# Minibinder variants against a Verrucomicrobiota redoxin

## The starting design and its binding site

The starting design was a 64-residue minibinder that laid an N-terminal loop and two helices against a redoxin from Verrucomicrobiota. All structures and changes in binding described here came from computation, not experiment.

Target sequence: MKIWLKINLTAVAALSCVSLVQAEGWGSGTELSSTLEGFALEGEVPEMEGKVTLLDFWASWCAPCKAAFPAMEKLYRNFKDEGFQIVAVSVDQKANQMQRFLDKQKPSFATLHDAGQQLVKAAEISVMPSSFLVDREGIIRFAHKGWHGKESAENLSNQIQALLAE

Starting design: QRPMEPTVDLELFHRLRERFVREKVAPGLGSDDQFYEFFFDILENGLTDEEIEAAFEKFLAAVN

Co-folded model of the target and the binder:
């Protein structure tokens, strides 16, 4: 009798927690499970556990998104050997528009395509670019909106170094 | 010349695309491509949301 009650309460609480996490947008403290695999992303999803990840949302029609790529390349080259990676997710509806930019830019970091825009919707992203710094345990530590040039690059560099030092 | 806007409104993009699909009178091959090329042109110039909407009205009239 008593064991039955405990099992039922635990199951209800677990379901409620999962539903609430999936229904809300992303911010500082959000745990990204290994569940980028749960979205229909095109491309090879890299392993995020044990790495500091800049998860970046961009589109080929987004001028400030594209303006950030040279600085993102520099951040990647500076920190990749210390366990930093970039996962850049395109929200382009047309893969050829995304690929046209990638063919010119030739980034050395991972690029994925959210072709159905399901991931960007689940993250509740309203402006581009939007990015997240994710720690080695898969927890979002910093959220960034927009690209403000040198200031954005300096802030990201400082935050990446801090997360790598943990 | 003018500072680039640090953000682009994703909701604005989707709203204008939905209007284009709904209100384009003469659909044809590459109708989505016409909208995509419009948005490329406009966003490369770093326009405000108000300027983008005004440019869209002119574009929609020109393709209809």

The binder's P6, V8 and L10 formed backbone hydrogen bonds with target W147, M128 and S126, respectively. Target W61, in a loop, was surrounded by the binder's V8, by L10 and F13 of helix 1, and by Y36, F39, F40 and L43 of helix 2. Helix 2 also carried D33, E37 and E44, which made salt bridges with target K94, R100 and K66.

Each candidate carried a mutation in the binder and was compared with the parent sequence, meaning the best design up to that point.

## The edges of the interface

D32R, in helix 2, was computed to be unfavorable. The aspartate had rested against target K94, whereas the arginine candidate could not be placed reliably on the target. Repulsion between the two positive side chains was a plausible cause.

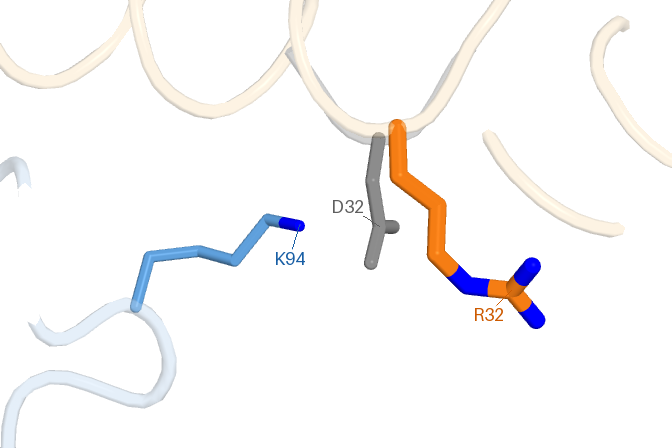
D32R beside target K94, with the old side chain in gray, the new one in orange and the target's residues in blue. The close-ups each come from a single predicted structure, whose polar contacts are dashed; the text counts only contacts that most of the models share.

R17H, in helix 1, left predicted binding about the same. The arginine had lain against target Q93 and hydrogen-bonded to it, while the shorter histidine only grazed it. That bond apparently contributed little, and the parent sequence was retained.

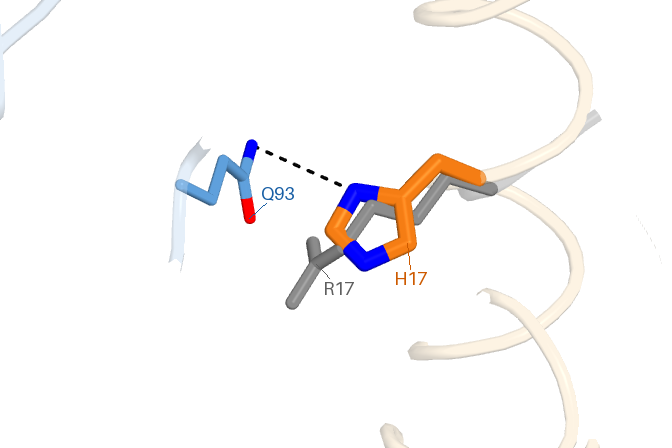
R17H shown with target Q93.

The loop mutation E5V had no appreciable predicted effect and was not kept. Glutamate and valine both merely brushed target P64, so a hydrophobic side chain probably found little surface to bury.

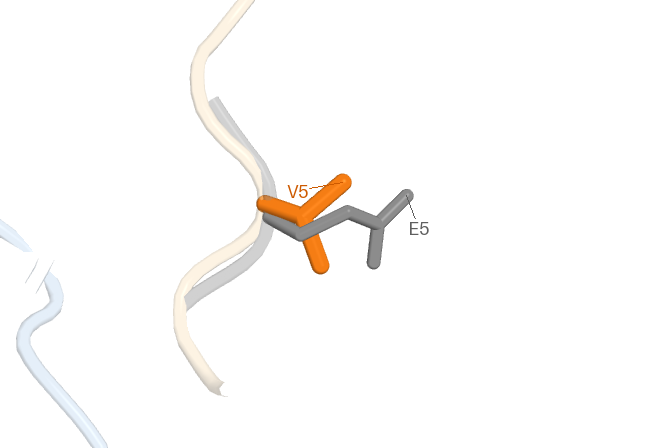
E5V, with no target residue near enough to be drawn.

D32Q was computed to be roughly neutral, and the parent sequence stood. Glutamine gave up the contact with target K94 and found no lasting partner. The binder also lost the hydrogen bond from H14 to target Q117 and the salt bridge from D33 to target K94. Set beside D32R, this suggested that position 32 tolerated losing a negative charge better than gaining a positive one.

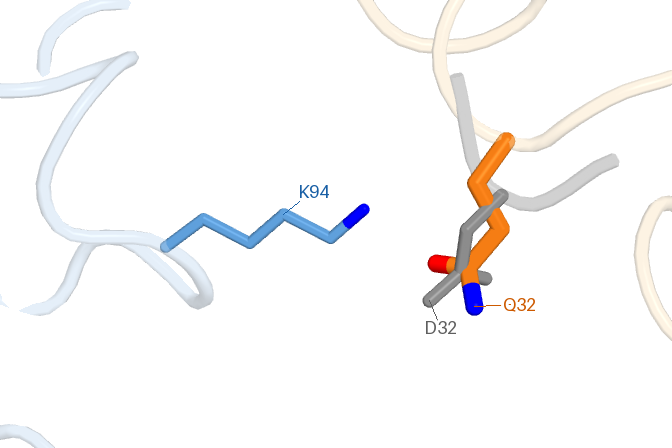
D32Q shown with target K94.

## The segment paired with the target's backbone

With V8L, the modelled interaction got weaker. The loop's valine had fitted against target W61, C62 and P64 while its backbone bonded to target M128. The leucine candidate had no dependable binding geometry, perhaps because the longer side chain crowded this niche and disturbed the backbone pairing.

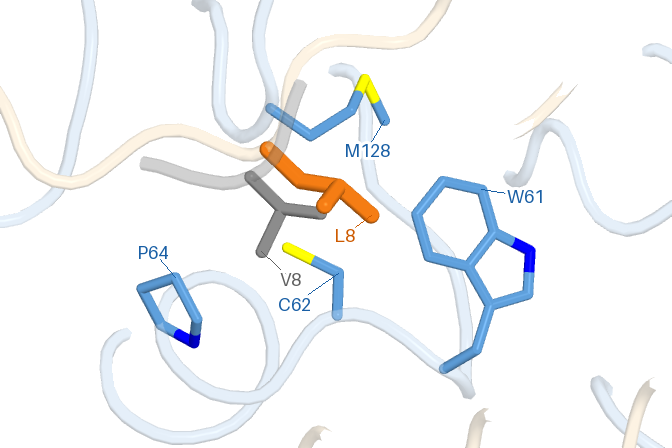
V8L laid onto the parent sequence's pose, with target W61, C62, P64 and M128.

The predicted effect of L10M, in helix 1, was negative. Leucine had nestled against target W61 and M128, with a backbone hydrogen bond to target S126, but with methionine the binder's placement became uncertain. Although also hydrophobic, methionine is unbranched and more flexible, and it may have filled the space less firmly.

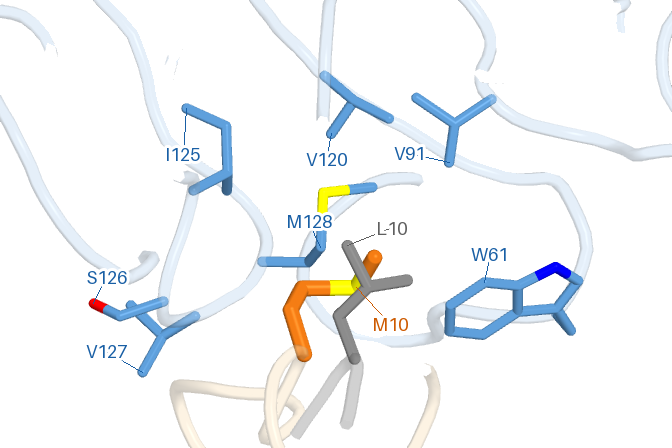
L10M among target W61, V91, V120, I125, S126, V127 and M128.

P6D was expected to hurt binding. The proline had leaned on target H148 and made a backbone hydrogen bond with target W147, and no convincing arrangement emerged for the aspartate candidate. Losing the ring probably loosened the loop and removed a nonpolar contact. The starting design remained the parent sequence.

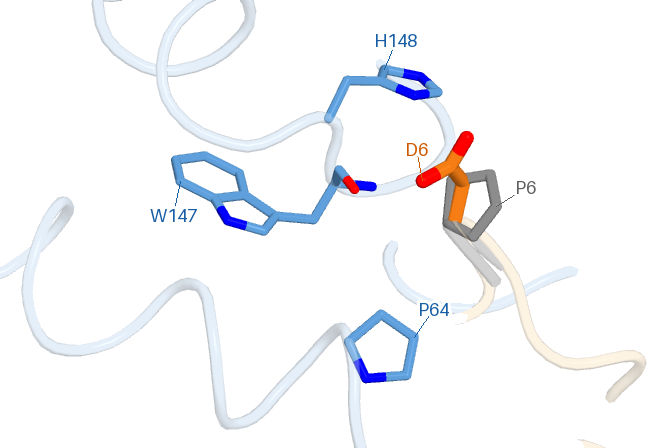
P6D shown with target P64, W147 and H148.

## Both ends of the helix 2 contact face

L43V made the modelled interaction much stronger, and this candidate became the parent sequence. Leucine had pressed on target W61, whereas the smaller valine sat against A63 in a target helix. Binder F40 shifted from target S60 to C62, and binder D33 exchanged its salt bridge with target K94 for one with R100, adding a hydrogen bond to target Q97. In the loop, M4 lost contact with target A67. The shorter side chain may have let helix 2 settle into a better fit along its length.

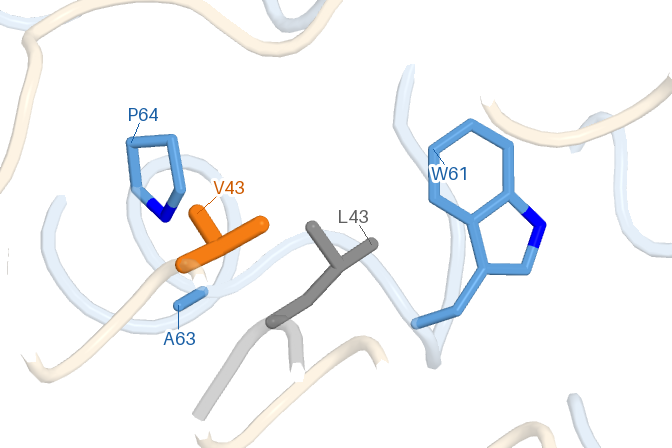
L43V shown with target W61, A63 and P64.

V43K, at the same position, was computed to be highly unfavorable, so valine stayed. Lysine lost the contact with target A63 and formed no persistent replacement. A long, charged side chain seemed poorly matched to this small nonpolar patch, where even leucine had fared worse than valine.

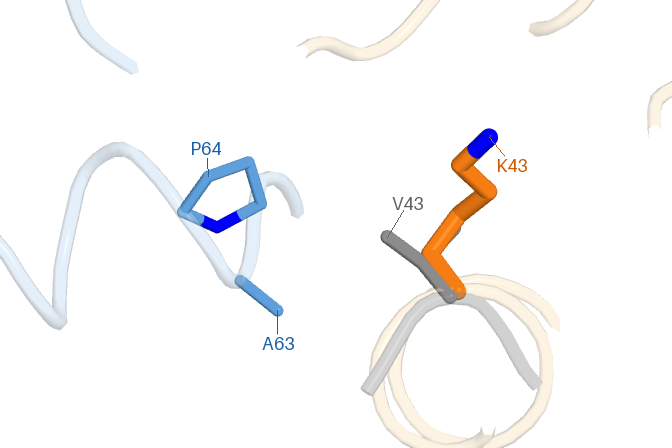
V43K shown with target A63 and P64.

D32E had a positive predicted effect and was carried forward. In the parent sequence, D32 had by then formed a salt bridge with target K94, yet the longer glutamate hardly met that lysine. The hydrogen bonds from binder H14 to target Q117 and from binder R17 to target Q93 also disappeared. Glutamate preserved the negative charge near a basic part of the target, but the contacts did not explain its advantage over aspartate.

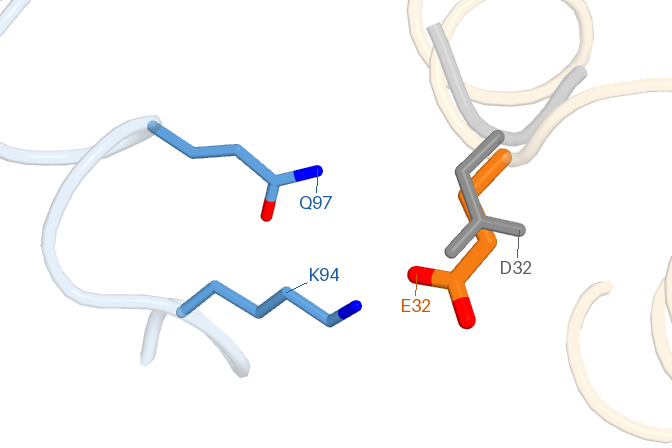
D32E shown with target K94 and Q97.

## From the loop into helix 1

T7D was expected to hurt binding severely and was not kept. Threonine had lain against target V127, and the aspartate candidate yielded no trustworthy pose. Because position 7 sat between the binder's backbone-bonded P6 and V8, a charge there may have been costly to shield from water. Losing threonine's β-branch, which favors an extended backbone, could also have mattered.

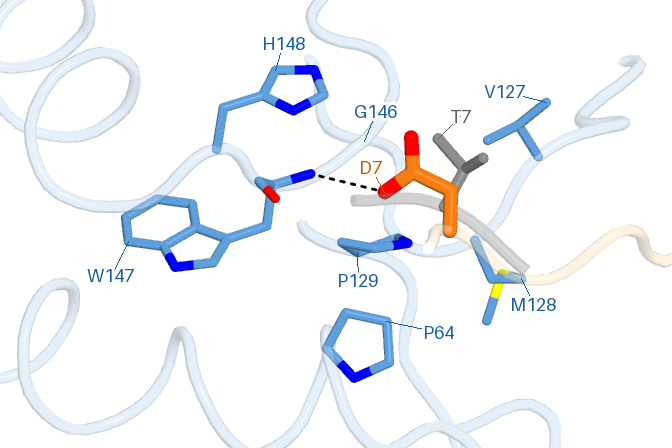
T7D among target P64, V127, M128, P129, G146, W147 and H148.

For H14L, in helix 1, the predicted effect was strongly negative, and histidine was retained. Both side chains made only glancing contact with target Q93 and Q117, so the local contacts offered no explanation. Farther away, binder D33 lost its salt bridge with target R100, and binder F40 came off target C62 and A63. The loop's M4 and V8 gained contacts with target A67 and C62, respectively. The mutation may have shifted the binder at the expense of helix 2.

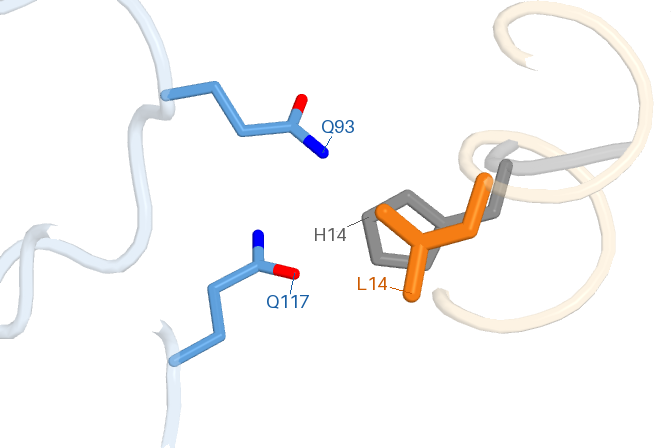
H14L shown with target Q93 and Q117.

## Around target W61 and P64

Y36L, in helix 2, was expected neither to help nor to hurt. In the parent sequence the tyrosine rested on target Q97. Leucine touched both Q97 and W61 of the target, and binder H14 regained its hydrogen bond to target Q117. These additions brought no evident advantage, and the mutation was not adopted.

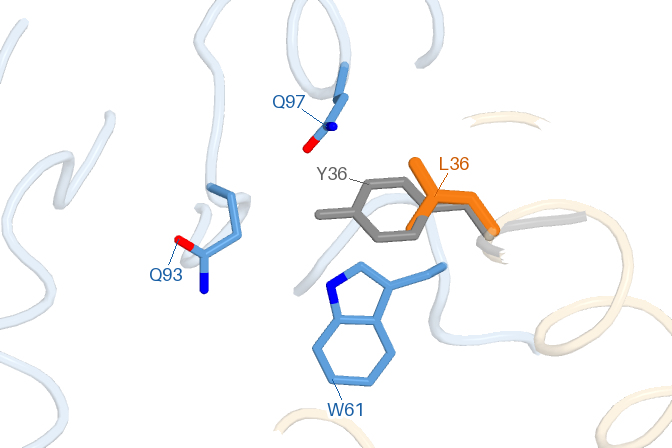
Y36L shown with target W61, Q93 and Q97.

With Y36F, the modelled interaction was essentially unchanged, so tyrosine stayed. Phenylalanine likewise kept the contact with target Q97 and added one with target W61. Together, the two candidates suggested that a sizeable hydrophobic side chain sufficed here, without need for the hydroxyl or the ring.

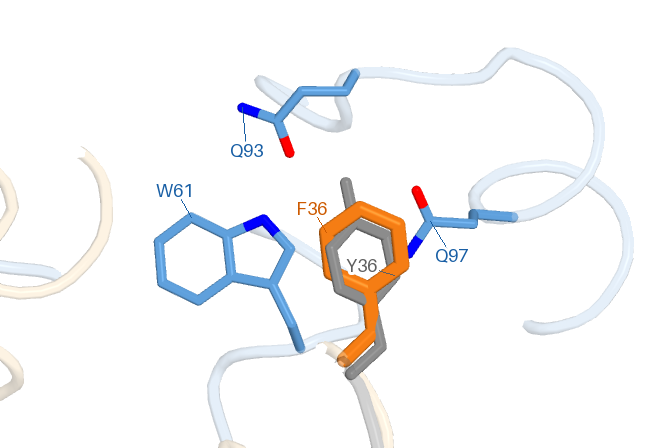
Y36F shown with target W61, Q93 and Q97.

E5R, in the loop, was computed to be favorable and entered the parent sequence. Arginine only skimmed target P64, as glutamate had, but binder M4 regained target A67 and binder L10 added packing against target S126. Since valine had made no difference in an earlier parent sequence, removing the acid was probably not the whole reason. Arginine may have acted indirectly, through the loop's shape or the binder's overall charge.

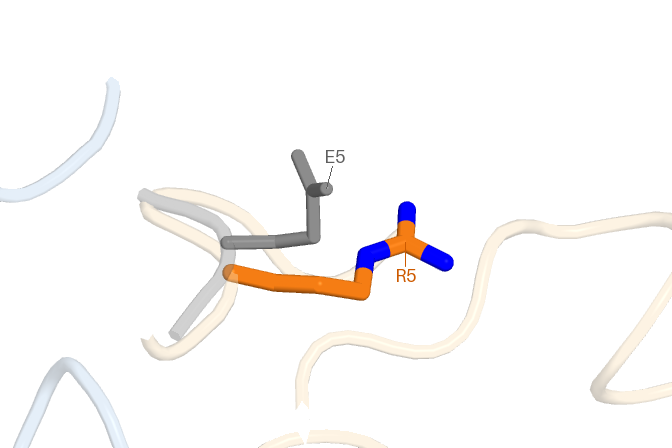
E5R, with no target residue near enough to be drawn.

F13L, in helix 1, made the modelled interaction far weaker and was not kept. Leucine still touched target W61, as phenylalanine had. However, binder R17 came away from target Q93, binder V43 left target A63, and the salt bridge from binder D33 to target R100 broke. The broad aromatic ring may have been needed to seat both helices around the tryptophan.

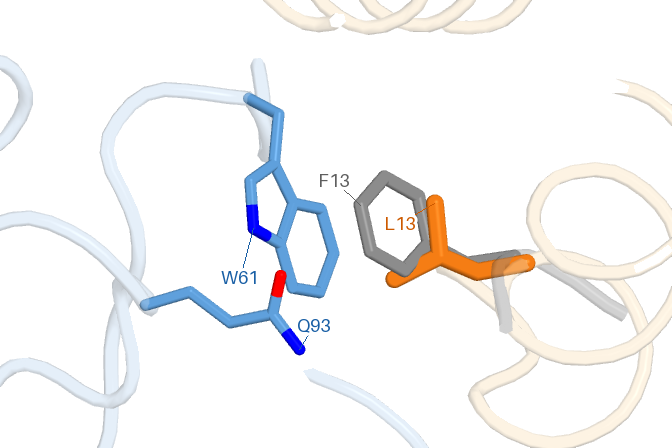
F13L shown with target W61 and Q93.

## The interface as a whole

The best candidate combined E5R, D32E and L43V. Its predicted binding was far more favorable than that of the starting design, and its interface was modelled with confidence.

Final design: QRPMRPTVDLELFHRLRERFVREKVAPGLGSEDQFYEFFFDIVENGLTDEEIEAAFEKFLAAVN

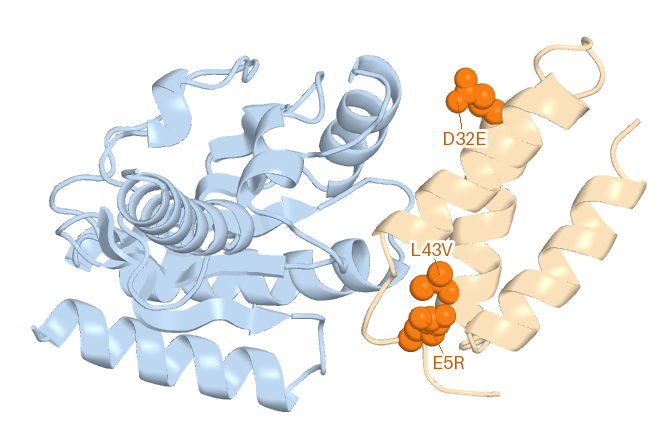
The whole final complex, with the target in pale blue, the binder in pale orange and the side chains changed by E5R, D32E and L43V as orange spheres.

The predictions favored a binder that paired its backbone with target W147, M128 and S126 and enclosed target W61 in hydrophobic side chains. The paired segment did best with proline at 6, threonine at 7, valine at 8 and leucine at 10. Aspartate at 6 or 7 and longer side chains at 8 or 10 were disfavored. Around the tryptophan, binder position 13 preferred an aromatic ring, while position 36 accepted tyrosine, phenylalanine or leucine. Binder F39 and F40 completed the enclosure but were never varied. Position 43, facing target A63 and P64, did best with a small nonpolar side chain and poorly with lysine.

At the binder's edges, the predictions favored arginine at 5, histidine over leucine at 14, and glutamate at 32, where arginine was one to avoid. The salt bridge from binder D33 to target R100 appeared with a large predicted gain and vanished in two large losses, though its own contribution was never isolated. Positions 5, 14 and 32 changed predicted binding despite scant contact with the target, so a light touch did not mean that a residue could be freely replaced.